# Shaping a nanobody against ParE

A tryptophan on a strand near the start of the chain marks this site on ParE, a plasmid stabilization system protein from Pedobacter. Beside it, helices present acidic, basic and nonpolar side chains to the binder, a 115-residue nanobody.

Target sequence: MQVIWAPEAEETFDAIYMHILNNWGTQSAASFIRKTKKLLRSVSLMPHMFPETKFPNIRKAVIVPQSSLFYEVHQEHIGLLFFWDNRQEPLL

Starting nanobody: QVQLVESGGGLVQAGGSLRLSCAASGFTFSRRSRYWYRQAPGKEREWVAAISGSGSRTEYADSVKGRFTISRDNAKNTVYLQMNSLKPEDTAVYYCYVFDYDEYWGQGTQVTVSA

The two are predicted to dock like this:
């Protein structure tokens, strides 16, 4: 199933990625990318595997304990809504 | 199949300028941020600059702020890095990068800045 990024998803992902780069370096950023990539594959193959939030059709997939993806499942695609970072520091 | 191809590298004297290009083919990245990285011999690859999908937001590593400008032309699916006031420490292989569903790296283009 095709994955499409909303503007907010682009902005919030970039903010988390840049935060990791600036504070923890390229190895930590690469690790975050690897985990995110694995998660996006899971969402694409099994769009309903992650639990819905209290808002219908919005699902939450945890990337690492401190960062999550919020997405919607549409008929022909998956919409990435935004990424959420509970802290400014990645888990190491 | 997706490809990123860098060009515009070369040998330049300190204080000079170069303009790098990164053309993407096989997929449209107009909604995804693009990144420039560089790697000097014996060093880890480091981030240099980033540009948002629309081009409205740009960010730079402290070492290049005020000297480098990232830009994009979404009609050509291409990102540029204008490098001014080049220093010998800017000598590196420069890579473009995009993350969407998967990671994509270009082959790199060599920039050599002589004293």
């Amino acid at each position: 199933m095709q994955v499409i990024w909303a503007p907010e998803a682009e902005e919030t992902f970039d903010a988390i990625y840049m935060h990791i780069l600036n504070n923890w370096g390229t190895q930590s950023a690469a690790s975050f990318i690897r985990k995110t990539k694995k998660l996006l594959r899971s969402v694409s193959l099994m769009p309903h595997m992650f639990p819905e939030t209290k808002f219908p059709n919005i699902r939450k997939a945890v990337i690492v304990p401190q960062s999550s993806l919020f997405y919607e499942v549409h008929q022909e695609h998956i919409g990435l809504l935004f990424f959420w970072d509970n802290r400014q520091e990645p888990l190491l | 199949q997706v490809q990123l191809v860098e060009s515009g590298g070369g040998l330049v004297q300190a204080g000079g300028s170069l303009r790098l290009s990164c053309a993407a083919s096989g997929f449209t990245f107009s909604r995804r941020s693009r990144y420039w990285y560089r790697q000097a011999p014996g060093k880890e690859r480091e981030w240099v600059a980033a540009i948002s999908g629309s081009g409205s937001r740009t960010e730079y590593a402290d070492s290049v702020k005020g000297r480098f400008t990232i830009s994009r032309d979404n009609a050509k699916n291409t990102v540029y890095l204008q490098m001014n006031s080049l220093k010998p420490e800017d000598t590196a292989v420069y890579y473009c990068y995009v993350f969407d569903y998967d990671e994509y790296w270009g082959q790199g283009t060599q920039v050599t800045v002589s004293a």

Every structure here is modelled, and every binding outcome is a prediction drawn from those models, not a measurement. Nanobody positions are numbered sequentially, without an antibody scheme. Replacements are always in the nanobody, and each mutant is built from and compared with the working design, the best sequence so far.

## R31T/S54R

In CDR1, R31 hydrogen-bonds to the backbone of the target's tryptophan, W5, while S54 in CDR2 has no steady partner. There is reason to expect that R31T/S54R leaves binding about the same. T31 hydrogen-bonds to target E10, and R54 only grazes P7 and E10. One polar contact may simply substitute for another. The starting sequence remains the working design.

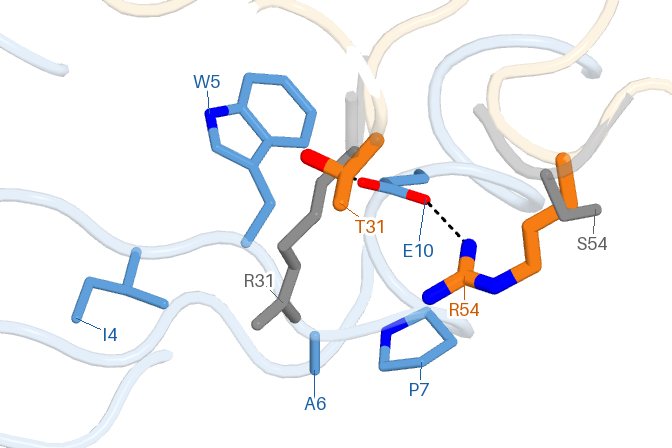
R31T/S54R beside target W5, P7 and E10, with old side chains gray, new ones orange and target residues blue. Dashes in these pictures mark polar contacts in a single prediction; some don't hold up in repeat predictions, and the text doesn't count them.

## R31W/F99I

This mutant replaces R31 together with F99, a CDR3 residue nestled against target W5, F13, I33, T36 and K37. The predicted effect is a large reduction in binding. No reliable pose emerges, so contacts cannot explain the result, although a branched isoleucine may fill the space of a flat ring poorly. The pair is dropped.

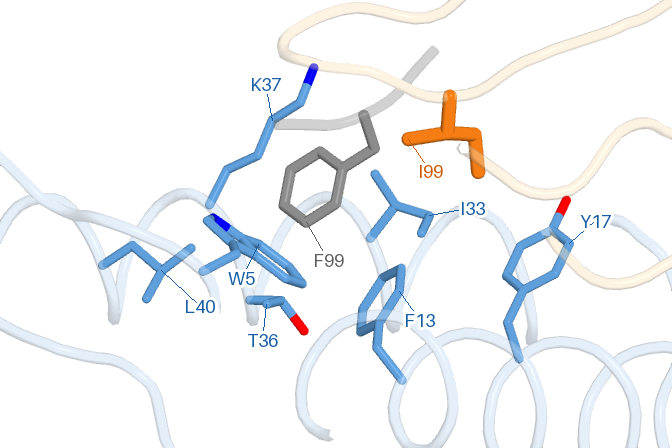
F99I with target W5, F13, I33 and K37.

## R31S/F99Y

Serine shortens the side chain at 31, beside target W5, and tyrosine adds a hydroxyl to the ring at 99. In the model, this sequence binds more loosely. S31 hydrogen-bonds to target E10, and Y99 keeps most of the ring's contacts but loses T36. Nanobody Y101 also leaves target L40. The hydroxyl may be awkward in these largely nonpolar surroundings, and neither replacement is kept.

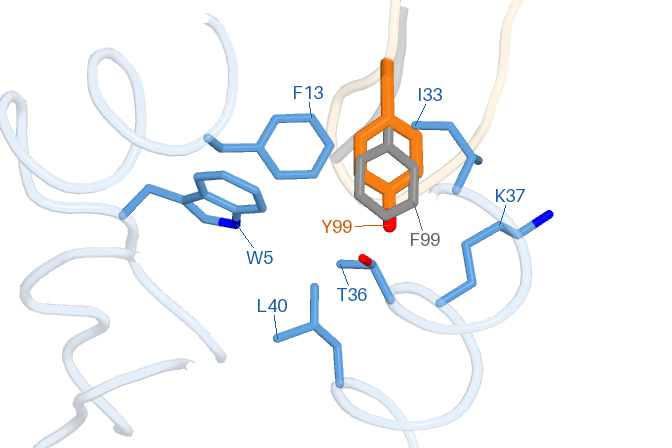
F99Y with target W5, F13, T36 and L40.

## Y35F/F99Y

Y35 in CDR1 hydrogen-bonds to target D14 and rests against Y17 and M18. Here it loses its hydroxyl while F99, beside target F13, gains one. Binding is expected to be much weaker, and the model finds no dependable pose. Since the previous mutant also carried F99Y and suffered less, the Y35 hydroxyl may matter. The working design stands.

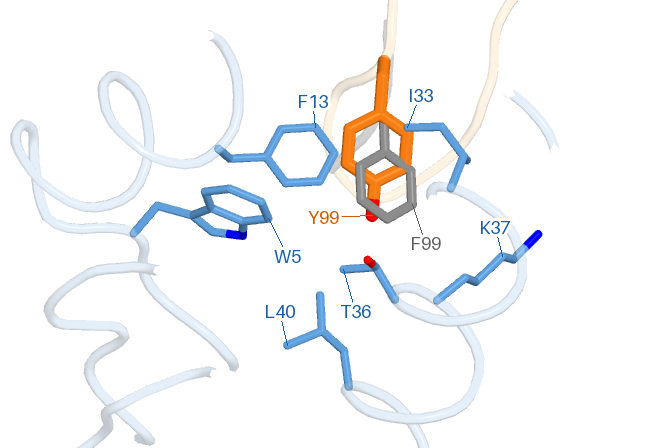
F99Y with target W5, F13 and I33.

## R31F/F99L

Phenylalanine replaces the arginine that bonds to the target W5 backbone, and leucine replaces the ring between target W5 and I33. The prediction is sharply reduced binding, with no trustworthy placement. Leucine preserves nonpolar character but not aromatic shape, a possible cause that cannot be separated from R31F. Both are discarded.

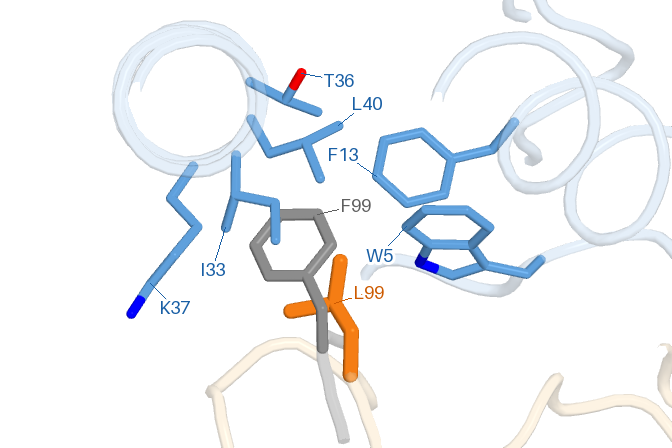
F99L with target W5, I33 and K37.

## R31K/R32N

Both CDR1 arginines change: R31, at the target W5 backbone, and R32, which lies against W5 and forms a salt bridge with D14. The modelled mutant holds the target more loosely. K31 and N32 merely brush target E10. Asparagine lacks arginine's reach and charge, which probably contributes. The arginines stay.

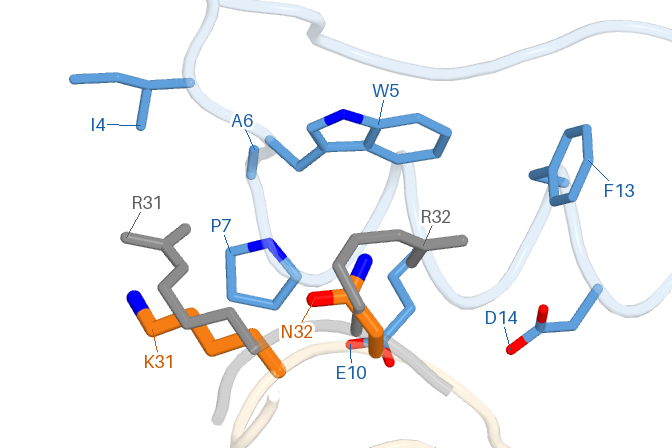
R31K/R32N with target W5, E10 and D14.

## Y35R/Y97M

Y35 touches target D14, Y17 and M18, whereas Y97 in CDR3 only skims Y17 and I33. There is reason to expect much weaker binding from this pair. R35 forms a salt bridge with D14 and retains Y17 but not M18, and M97 has no steady contact. Nanobody R32 switches from D14 to E10, and E103 loses its bridge to target K37. The new charge pair seems to displace an existing one, and the mutant is set aside.

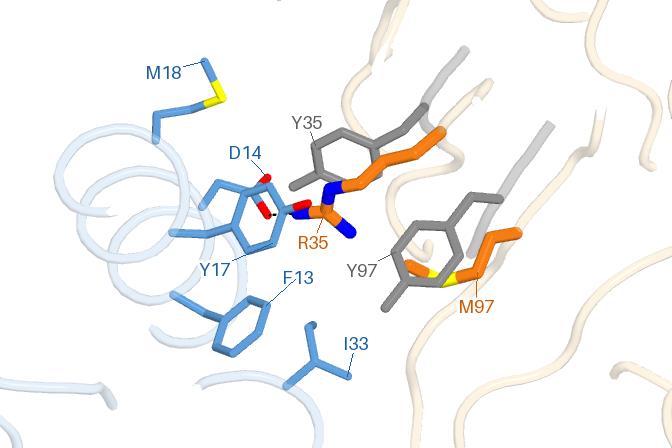
Y35R/Y97M with target D14, Y17, M18 and I33.

## Y35S/F99M

Serine replaces the tyrosine covering target Y17 and M18, and flexible methionine replaces the phenylalanine against F13 and I33. Predicted binding falls steeply. Without a credible pose the cause is uncertain, but removing both rings plausibly leaves too little surface to fit the helices. Neither change is retained.

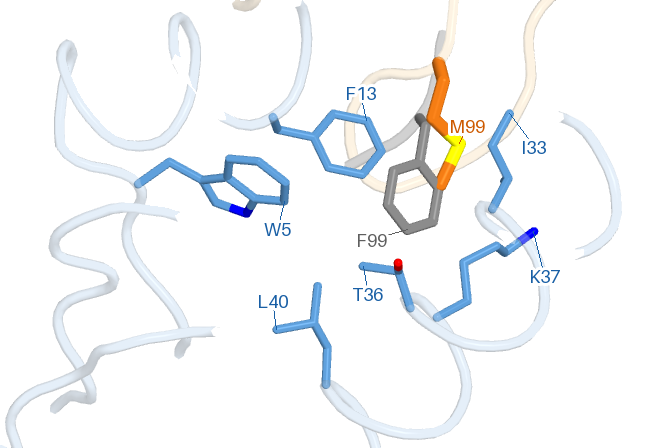
F99M with target F13, I33 and T36.

## R32I/D100N

R32 contacts target W5 and D14, and D100 in CDR3 lightly touches W5 and L40. The sequence carrying R32I/D100N is computed to bind more loosely. N100 gains a hydrogen bond to W5, but I32 makes only a glancing contact with E10. Losing the arginine's interactions may outweigh the new bond. The working design is unchanged.

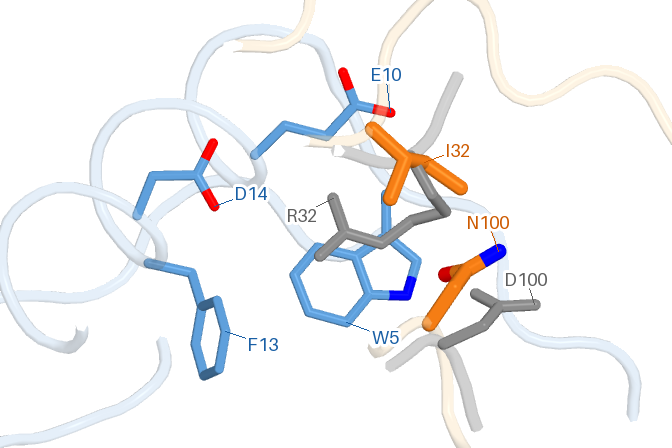
R32I/D100N with target W5, E10 and D14.

## R32P/Y97L

Proline takes the place of R32, the partner of target W5 and D14, and leucine replaces Y97 at the edge of target Y17 and I33. Binding is expected to weaken greatly, and no convincing pose is found. Proline removes the charge and restricts the backbone, so it may distort CDR1, though Y97L could also contribute. The pair is rejected.

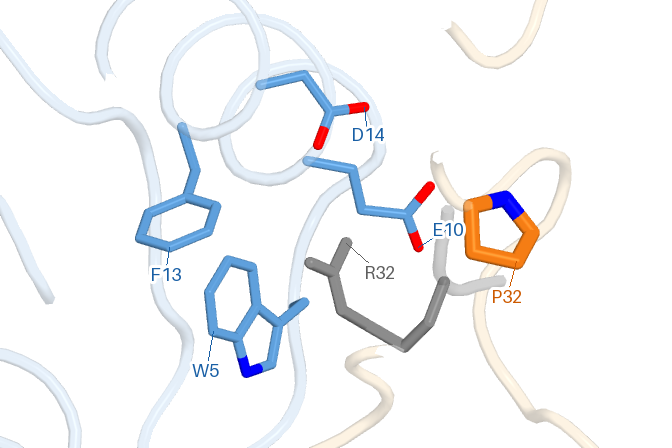
R32P with target W5, E10 and D14.

## Y35L/F99V

Aliphatic side chains replace Y35, over target D14, Y17 and M18, and F99, among W5, F13 and I33. The model predicts a severe loss of binding. The nanobody shifts, and both L35 and V99 settle against Y17. Framework W47 moves from target M18 to T26, and the bonds from nanobody R32 to D14 and Y37 to Y17 disappear. The rings may therefore help set the binder's orientation, and both stay.

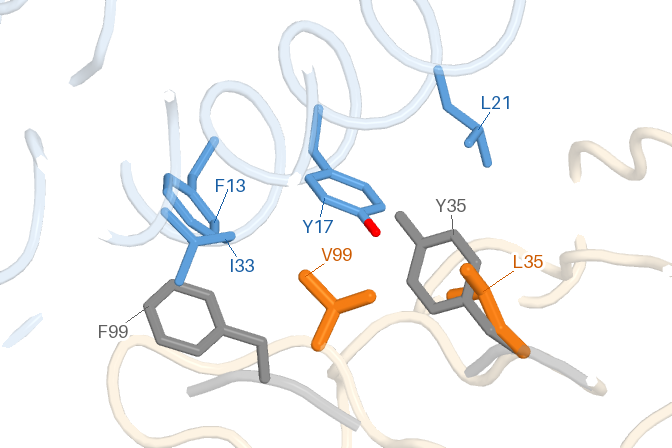
Y35L/F99V with target F13, Y17, L21 and I33, the old binder laid onto the new pose.

## S33R/F99W

S33 in CDR1 hydrogen-bonds to target D14, and F99 lies against F13, I33 and their neighbours. Both side chains grow. This sequence is predicted to bind far more loosely and cannot be placed with confidence. Crowding at either position is a reasonable guess, but there are no contacts to confirm it. It is not carried forward.

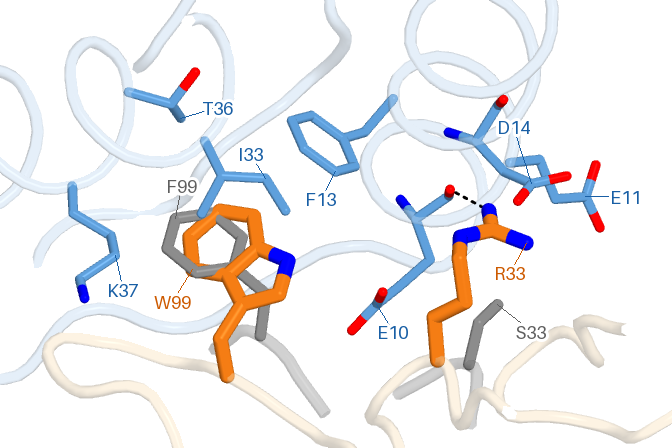
S33R/F99W with target F13, D14, I33 and K37.

## E103V

E103 in CDR3 leans on target I33 and forms a salt bridge with K37. There is reason to expect that valine makes binding much weaker. V103 hardly reaches I33 and cannot pair with the lysine. This lone replacement isolates the position, where glutamate probably supplies both useful length and complementary charge. E103 remains.

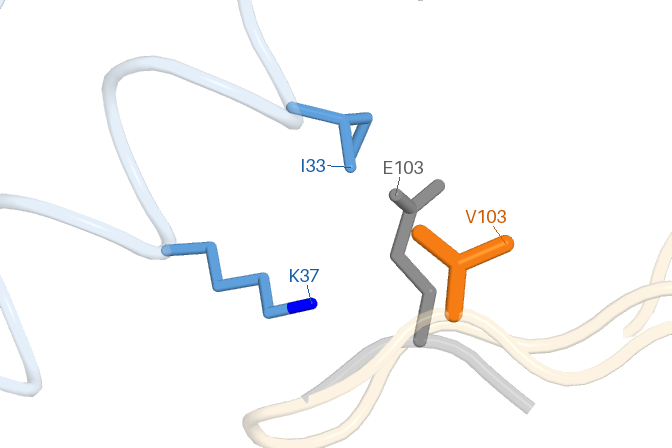
E103V with target I33 and K37.

## G55D/Y101N

G55 in CDR2 has no steady target contact, and Y101 in CDR3 rests on target L40 and R41. The prediction is enhanced binding. D55 still has no partner, while N101 turns to the target strand, touching V3 and W5 and hydrogen-bonding to W5. A compact amide appears to suit the strand, although its contribution is not isolated from G55D. This mutant becomes the working design.

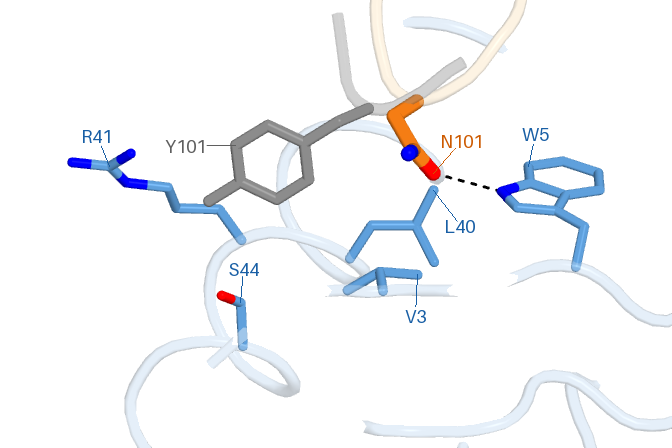
Y101N with target V3, W5, L40 and R41.

## Y35S/F99Y

In the new working design, Y35 covers target Y17 and M18 without bonding to D14, and F99 extends its contacts to L40. With Y35S/F99Y, the modelled grip is far looser and no reliable pose remains. Serine keeps a hydroxyl but gives up the ring, so lost packing may add to any cost of F99Y. Both replacements are dropped.

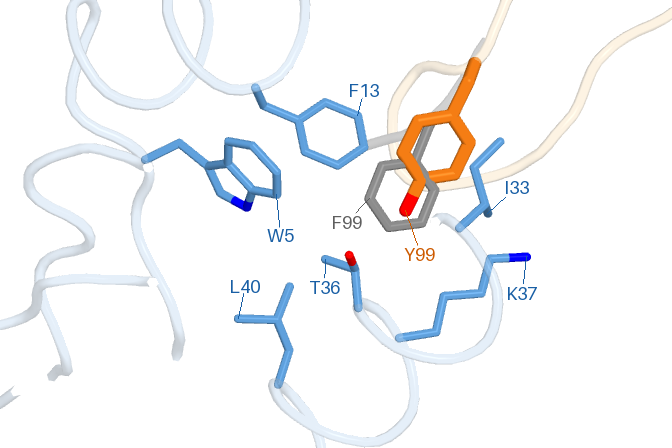
F99Y with target W5, F13 and L40.

## D100S

CDR3 residue D100 now makes only a faint contact with target W5. Serine here is expected to strengthen binding. S100 touches W5 just as lightly, but neighbouring N101 gains a hydrogen bond to the backbone of target V3. A small neutral residue may let the loop settle against the strand, an indirect benefit. D100S joins the working design.

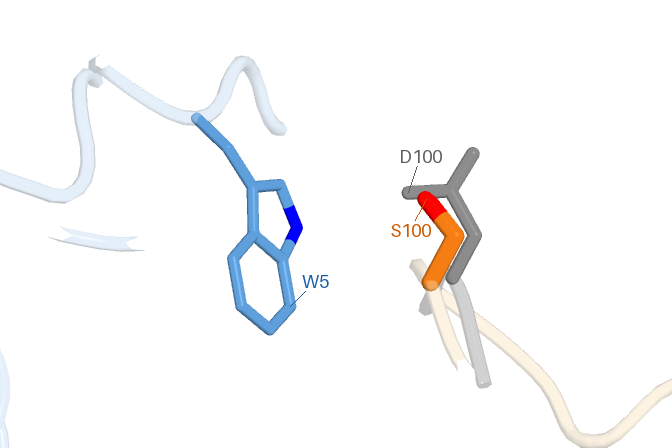
D100S with target W5.

## R32Y

R32 in CDR1 lies along target W5 and E10 and forms a salt bridge with D14. Tyrosine is predicted to reduce binding greatly. Y32 touches and hydrogen-bonds to E10 but gives up W5 and D14, while nanobody W47 and E59 lose contact with target M18. This single replacement suggests that a long, flexible cation suits a spot between an aromatic ring and acidic groups. R32 is kept.

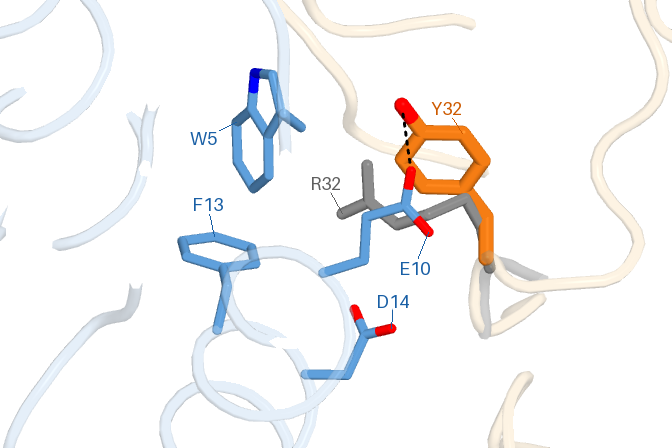
R32Y with target W5, E10 and D14.

## S33R/F99I

S33 now hydrogen-bonds to target D14 through both side chain and backbone, and F99 spans W5, F13, I33, T36 and K37. The sequence containing S33R/F99I binds much more loosely in the model. R33 lies against D14 and M18 without forming a salt bridge, and I99 retains only F13 and I33. Lost hydrogen bonds and reduced packing probably both contribute. The working design stands.

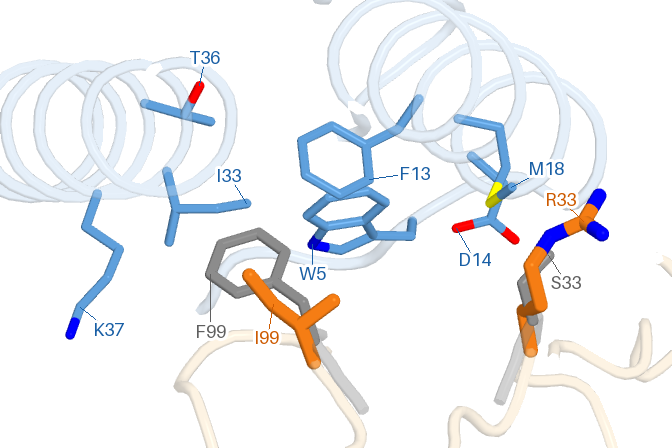
S33R/F99I with target W5, F13, D14 and M18.

## S33G/G53R

Glycine replaces S33, the CDR1 partner of target D14, and arginine replaces G53, which has no steady contact from CDR2. There is reason to expect stronger binding. G33 scarcely touches D14, but R53 lies against target P7 and E10, forms a salt bridge with E10 and bonds to D14 through its backbone. Nanobody Y35 regains its bond to D14 and S52 bonds to E11, while R31 and R32 lose their salt bridges. Glycine may make room for CDR2 to engage the acidic helix, though neither replacement is tested alone. Both are kept.

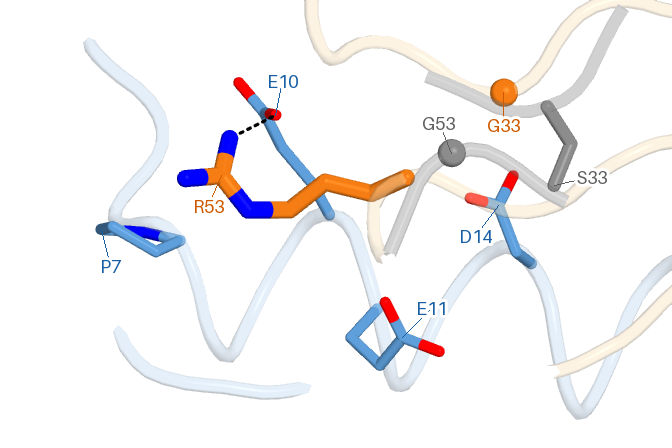
S33G/G53R with target P7, E10, E11 and D14.

## The final design

The best sequence overall carries S33G/G53R/G55D/D100S/Y101N. It has a confidently modelled interface and is predicted to bind far better than the starting nanobody.

Final nanobody: QVQLVESGGGLVQAGGSLRLSCAASGFTFSRRGRYWYRQAPGKEREWVAAISRSDSRTEYADSVKGRFTISRDNAKNTVYLQMNSLKPEDTAVYYCYVFSNDEYWGQGTQVTVSA

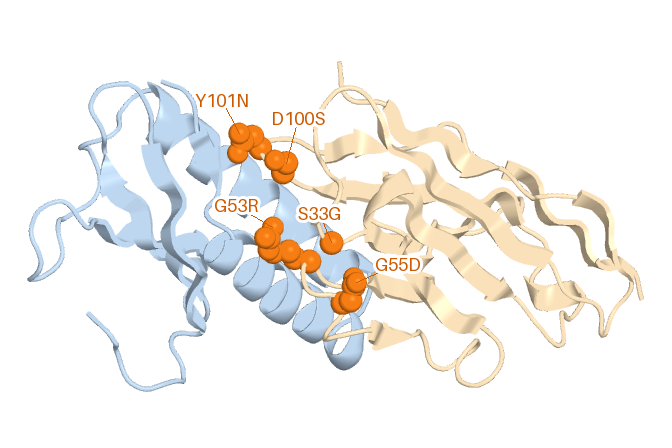
The final complex, with the target pale blue, the nanobody pale orange and side chains that differ from the start as orange spheres.

## What the target wants

The predictions favor an aromatic core: nanobody F99 among target W5, F13, I33, T36, K37 and L40, and Y35 across Y17, M18 and L21 with its hydroxyl at D14. Every mutant altering either ring fares worse, although each also carries a second replacement. Framework Y37 and W47 extend this surface toward target N22 and T26.

Around the core, the models favor matched charges. Nanobody E103 and D102 meet target K37, and R53 meets E10, accompanied by glycine at 33 and by serines at 52 and 54 that bond to target E11. Arginine is preferred at 32, where it covers target W5 and E10 even without its salt bridge. At the target's V3 and W5 strand, the preference is for compact, neutral polar residues, serine at 100 and asparagine at 101.

The predictions argue against replacing R32, putting a short nonpolar residue at 103, or resizing the rings at 35 and 99. Arginine at 33 or 35 also appears only in poorer mutants, despite the nearby target D14. An opposite charge seems to help only where it fits without disturbing the surrounding contacts.